# Single-residue replacements in a minibinder against a DUF1320 protein

The target was a DUF1320 domain-containing protein from an unclassified Verrucomicrobiota bacterium, and the sequence used may represent one domain of it.

Target sequence: MNWIRVSAEDLESVLNNNQLALLKSEYAKKTDRDFVKDILDSTVALVRAHIAASGVNMLDIDHSRIPPELRECALRLALEKLQSRIPAFELTKIQERQSDYARGILEKVGSGAMPVCRPFVAVRTANPKKGISASRGSSNPVNRKSMEGI

Starting minibinder, 78 residues: MRELLRLARRAARPFENLPRDIFRGGDGDDHIRSFIDILEFLIEEIEEESDDDDEEARRVINRLRRILAAFRRALRRR

A model of the two together, with the target as the first chain:
Amino acid sequence: MNWIRVSAEDLESVLNNNQLALLKSEYAKKTDRDFVKDILDSTVALVRAHIAASGVNMLDIDHSRIPPELRECALRLALEKLQSRIPAFELTKIQERQSDYARGILEKVGSGAMPVCRPFVAVRTANPKKGISASRGSSNPVNRKSMEGI
Amino acid sequence: MRELLRLARRAARPFENLPRDIFRGGDGDDHIRSFIDILEFLIEEIEEESDDDDEEARRVINRLRRILAAFRRALRRR
């Protein structure tokens, strides 16, 4: 499955009109839009950290990509971070519940209870002799000896 | 903070015992770099949210740094 990036445009698309006006006002105060990029990068890194912590999922090699099924979770968490960065920015009660739900989803992913789709990187490792060796020889000394000539 | 520390411990658990050959197998350099990025992110987040006297956060950070150093050594050898 092809993992996706999350853009500032994606984040703007989930804001109501008042929230969007507040965000645009913050753009005018800053010399660039680095704070939105920072929020998205941090949120993507958090999602990827849960995937890595699961022990049962693989990561896409592109550090900016997440599984498509976690797109909405990422956006809901990023929206909450906007509230922290823009003091007049308020989440609706529905958005607060969506953020709590998103945290619950990530907890299930991180615990291994909710697998995510395999990244397109798996296609790049379609001949993964080293990957097979890692799964075979992680704790078995005999396997290590039998592969010593590699 | 408690959630972040739980996440960090979860991420560190597979690497509590770091034999050198754990990284020789089928994992590519890109996968090792991905874990390095995640470990760096977790350390930075915990440092930003913790006080200098938070001993639990310090212990977790120190564990993550040891794992990070092992990943960096493994990458240099490839």

The site was a largely helical surface where target Ala45, Ala49, Ala52 and Ala53 formed a patch of small side chains, bordered by Leu46, Ile61 and Glu107. The starting binder engaged it with its first two helices. None of these binders was made or assayed, and all structures and binding effects were computed.

## 1. p.Ala11Ile

In binder helix 1, p.Ala11Ile was predicted to be beneficial. Alanine had contacted only target Ala53, whereas isoleucine, in a shifted pose, also reached Ala49. The larger branched side chain probably filled space above these small residues. This mutant became the current lead.

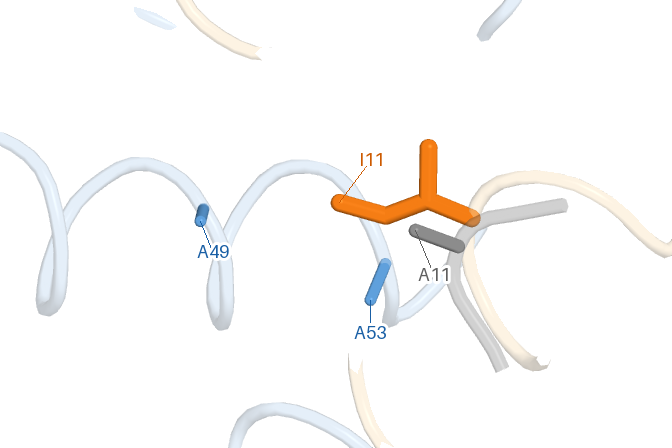
Binder p.Ala11Ile near target Ala49 and Ala53, with the old side chain gray, the new one orange and target residues blue. Here and below, any dashes link polar atoms that lie close in one sampled model; only those that persist from model to model count as bonds in the text.

## 2. p.Asp27Phe

The loop replacement p.Asp27Phe was predicted to be severely damaging. The aspartate had made no consistent target contact, and the mutant could not be placed on the target with confidence. The contacts did not explain the loss, and the current lead was kept.

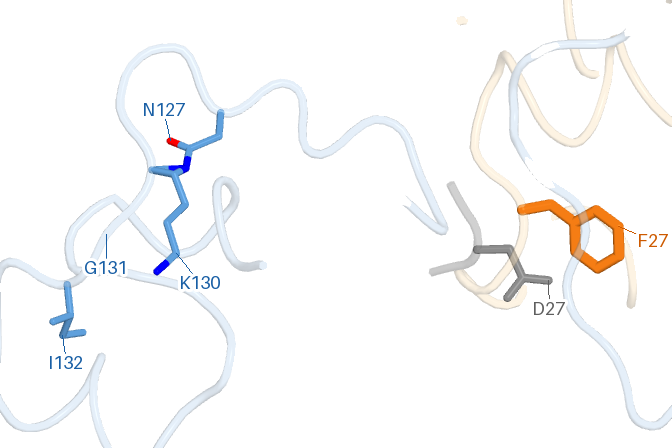
Binder p.Asp27Phe with target Asn127, Lys130, Gly131 and Ile132.

## 3. p.Phe41Tyr

In helix 2, p.Phe41Tyr was predicted to be strongly deleterious. Phenylalanine had rested against target Ser42, Ala45 and Leu46, but tyrosine yielded no reliable binding pose. This mostly nonpolar spot may have lacked room or a hydrogen-bond partner for the added hydroxyl. Phe41 was retained.

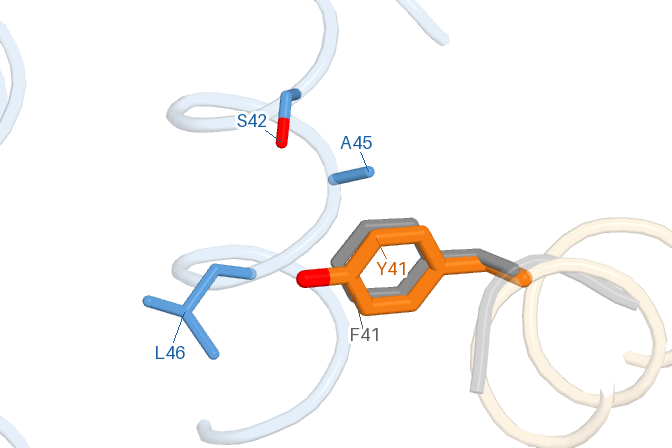
Binder p.Phe41Tyr with target Ser42, Ala45 and Leu46.

## 4. p.Pro14Val

For p.Pro14Val, in helix 1, the predicted effect was highly advantageous. Proline had lacked a persistent target contact, while valine settled against target Ala53. As the pose adjusted, binder Ile11 gained target Ala52, binder His31 gained target Val123, and binder Phe35 left Ala52. Valine probably extended the nonpolar face, and restoring a backbone amide hydrogen may have steadied the helix. The mutant became the current lead.

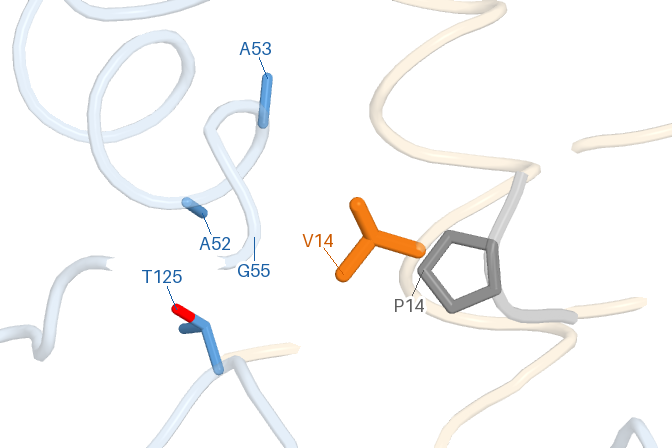
Binder p.Pro14Val with target Ala52, Ala53, Gly55 and Thr125, the old binder overlaid on the new pose.

## 5. p.Asn17Arg

The helix 1 replacement p.Asn17Arg was predicted to be neutral. Neither side chain engaged the target consistently, which may explain the indifference to added charge. A shift brought binder Phe15 against target Ala52 without net benefit, and the replacement was not adopted.

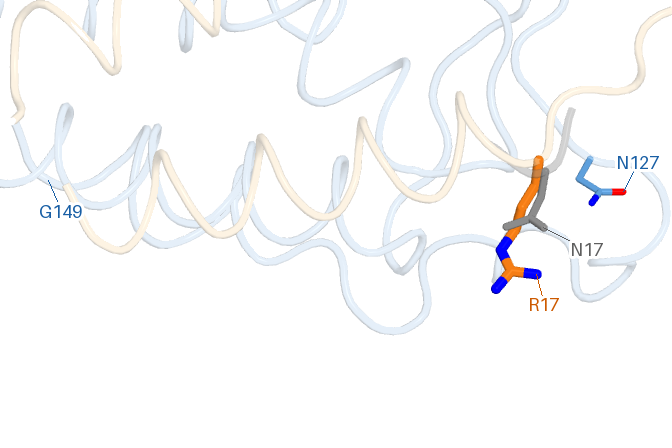
Binder p.Asn17Arg with target Asn127 and Gly149.

## 6. p.Phe35Arg

Within helix 2, p.Phe35Arg was predicted to be advantageous. Phenylalanine had lain against target Val123 and Thr125, whereas arginine only grazed Leu59. In the shifted pose, binder Phe15 met target Ala52, and binder His31 moved from target Val123 to Ile61. Target His63 lost its hydrogen bond with binder Ser34 and its contact with binder Asp37.

Because arginine contributed so little direct contact, the gain may have come from reseating the binder. This mutant became the current lead.

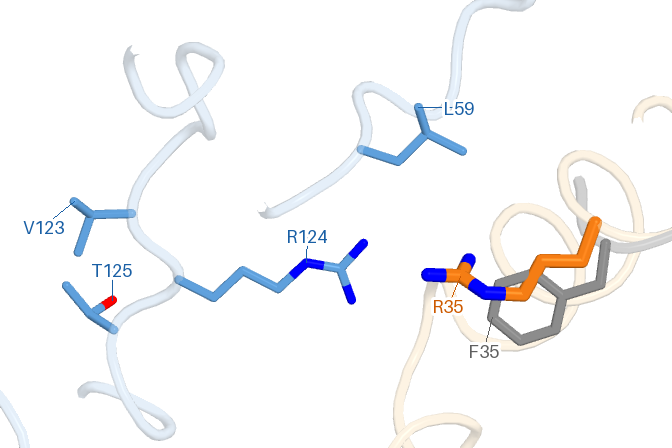
Binder p.Phe35Arg with target Leu59, Val123, Arg124 and Thr125.

## 7. p.Ile11Thr

In helix 1, p.Ile11Thr was predicted to be tolerated, with little net change. Isoleucine had contacted target Ala52 and Ala53, while the smaller, more polar threonine only brushed Ala49 and Ala53 in a shifted pose. Close packing here was apparently dispensable in this background, though Ile11 was kept.

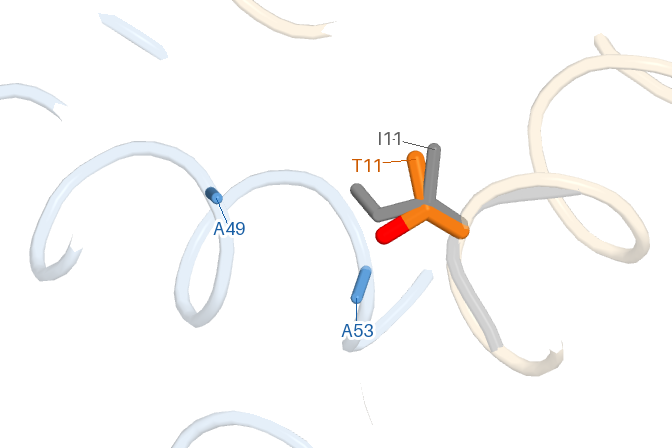
Binder p.Ile11Thr with target Ala49 and Ala53, the old binder overlaid on the new pose.

## 8. p.Ile38Met

The helix 2 replacement p.Ile38Met was predicted to be deleterious. Isoleucine had sat against target Ala49, and methionine reached Arg48 and Ala52 as well. However, the pose moved, separating binder Phe15 from target Ala52 and binder His31 from target Ile61. The longer side chain may have gained its contacts at its neighbors' expense. The current lead was unchanged.

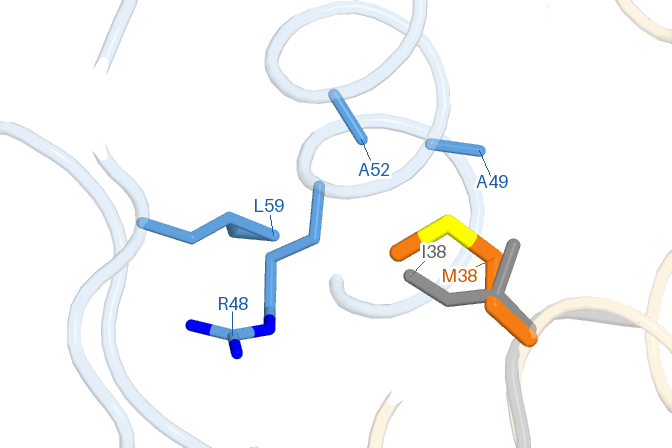
Binder p.Ile38Met with target Arg48, Ala49, Ala52 and Leu59, the old binder overlaid on the new pose.

## 9. p.Glu45Arg

For p.Glu45Arg, in helix 2, the predicted effect was neutral. Glutamate had lightly touched target Ser42. After a shift in pose, arginine lay near the similarly charged target Lys81, but any repulsion seemed too weak to matter. Glu45 was retained.

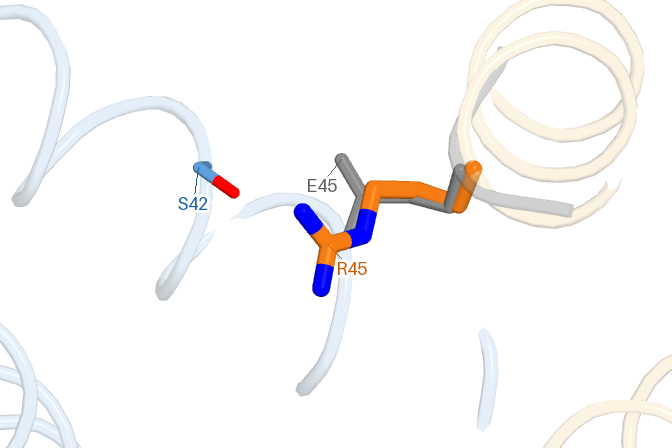
Binder p.Glu45Arg with target Ser42.

## 10. p.Ile11Val

The helix 1 replacement p.Ile11Val was predicted to be neutral. Valine kept isoleucine's contact with target Ala53 but lost Ala52, while a shift brought binder Ser34 against target Ile61. Isoleucine, threonine and valine all branch at the beta carbon, so that shared shape may have sufficed. The current lead stood.

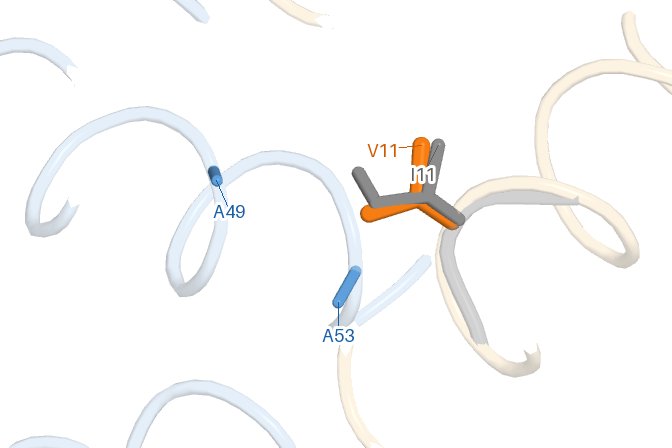
Binder p.Ile11Val with target Ala49 and Ala53, the old binder overlaid on the new pose.

## 11. p.Val14Met

In helix 1, p.Val14Met was predicted to be damaging. Valine had fitted against target Ala53 and Gly55, whereas methionine, in a shifted pose, retained only Ala53. A compact side chain probably suited this shallow surface better than a long, flexible one. Val14 was kept.

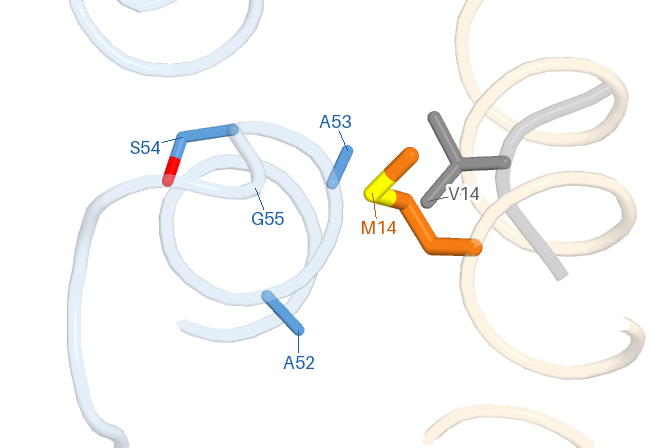
Binder p.Val14Met with target Ala52, Ala53, Ser54 and Gly55.

## 12. p.Ser34Val

Within helix 2, p.Ser34Val was predicted to be tolerated, leaving binding about the same. Serine had skimmed target Arg48, Leu59 and Ile61, and valine made firmer contact with Leu59 and Ile61 as the pose shifted. The contacts did not reveal why this nonpolar pairing brought no gain. It was not carried forward.

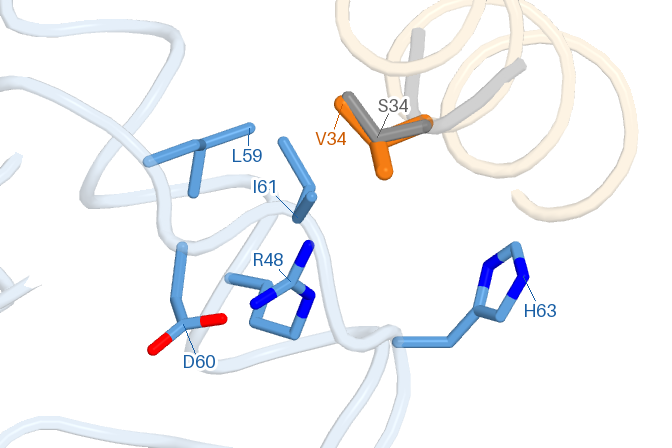
Binder p.Ser34Val with target Arg48, Leu59, Asp60, Ile61 and His63.

## 13. p.Asp27Lys

For the loop replacement p.Asp27Lys, a neutral effect was predicted. Aspartate had marginal contact with target Arg124, and lysine, after a shift, had similarly slight contact with Ile61. Given the earlier phenylalanine result, this position may have needed a polar residue rather than a particular charge. Asp27 remained.

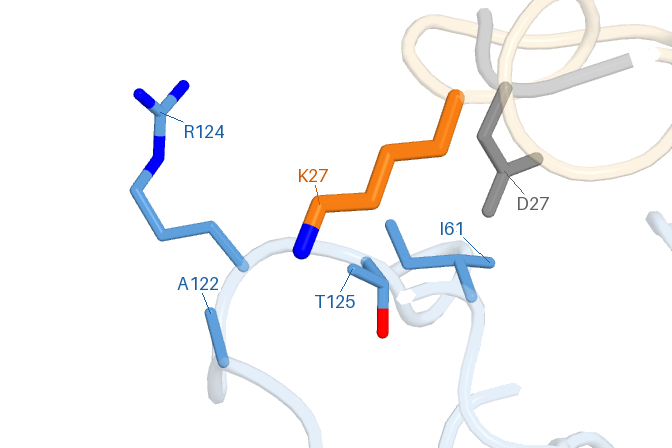
Binder p.Asp27Lys with target Ile61, Ala122, Arg124 and Thr125.

## 14. p.Val14Pro

In helix 1, the reversion p.Val14Pro was predicted to be severely deleterious. Valine's contacts with target Ala53 and Gly55 disappeared, proline formed no lasting substitute, and the binder adopted a different pose. This suggested that Val14 helped to set the binding orientation, and it was retained.

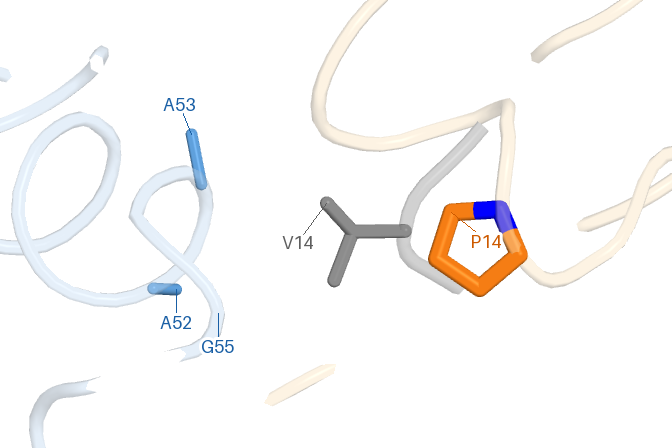
Binder p.Val14Pro with target Ala52, Ala53 and Gly55.

## 15. p.Phe41Met

For p.Phe41Met, in helix 2, the predicted effect was damaging. Methionine preserved phenylalanine's contacts with target Ala45 and Leu46 but not Ser42. In the shifted pose, binder Ile38 reached target Arg48, and binder Glu45 gained a hydrogen bond to target Ser42 and a salt bridge with target Lys81. These apparently failed to compensate for losing the flat, nonpolar ring, so Phe41 stayed.

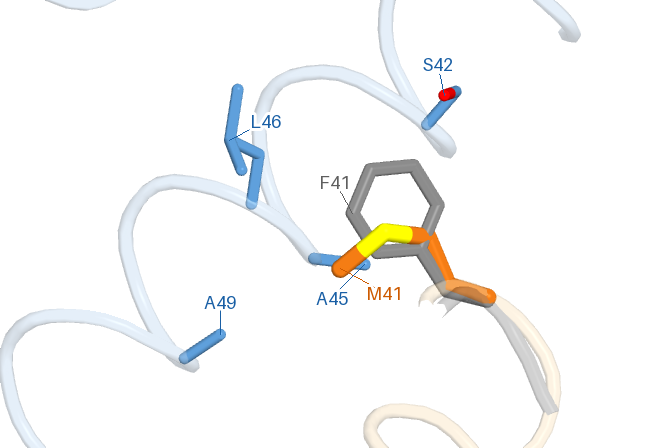
Binder p.Phe41Met with target Ser42, Ala45, Leu46 and Ala49, the old binder overlaid on the new pose.

## 16. p.Asp30Arg

The helix 2 replacement p.Asp30Arg was predicted to be neutral. Despite a shift in pose, both side chains lay against target Ile61, a contact that probably did not depend on charge. The current lead was kept.

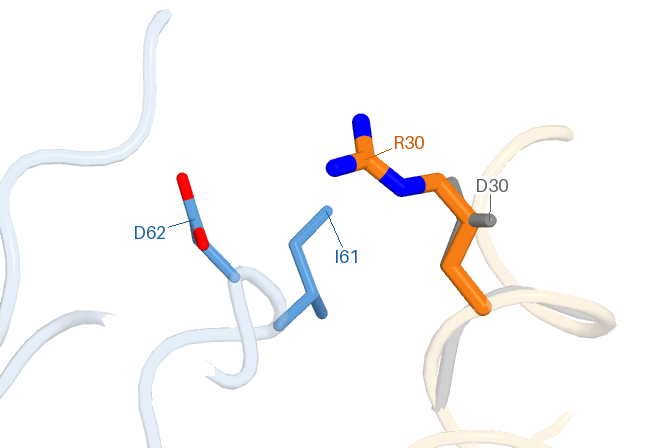
Binder p.Asp30Arg with target Ile61 and Asp62, the old binder overlaid on the new pose.

## Final design and target preferences

The best design was p.Ala11Ile + p.Pro14Val + p.Phe35Arg. It was predicted to bind far better than the starting design, and its interface was modelled with confidence.

Final sequence: MRELLRLARRIARVFENLPRDIFRGGDGDDHIRSRIDILEFLIEEIEEESDDDDEEARRVINRLRRILAAFRRALRRR

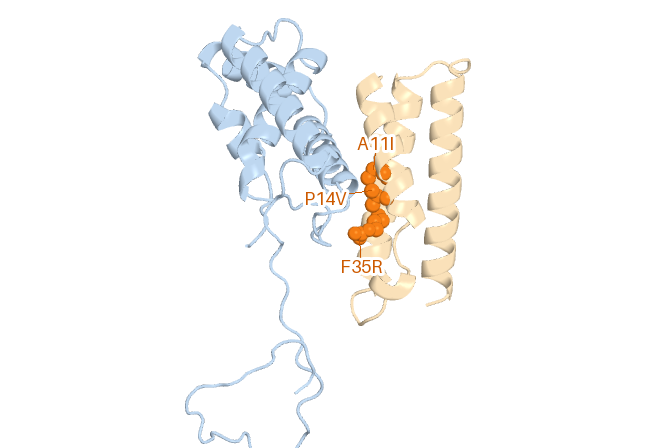
The final complex, with the target pale blue, the binder pale orange and side chains differing from the start as orange spheres.

The predictions favored nonpolar coverage of the target's alanine patch. In binder helix 1, Leu7 met target Ala49 and His50, Ile11 and Phe15 shared Ala52, and Ile11 and Val14 shared Ala53. In binder helix 2, Ile38 met target Ala49, and Phe41 covered Ser42, Ala45 and Leu46. At the edges, binder Asp30 and His31 contacted target Ile61, while binder Arg6 and Arg10, neither of which was varied, formed salt bridges with target Glu107.

The favored binder side chains were a beta-branched residue at position 11, compact valine at 14, isoleucine at 38, phenylalanine at 41, and arginine over phenylalanine at 35. Positions 17, 27, 30 and 45 accepted a positive charge, and 34 accepted valine, all without predicted gain. The predictions argued most strongly against proline at 14, phenylalanine at 27 and tyrosine at 41, and also against methionine at 14, 38 or 41.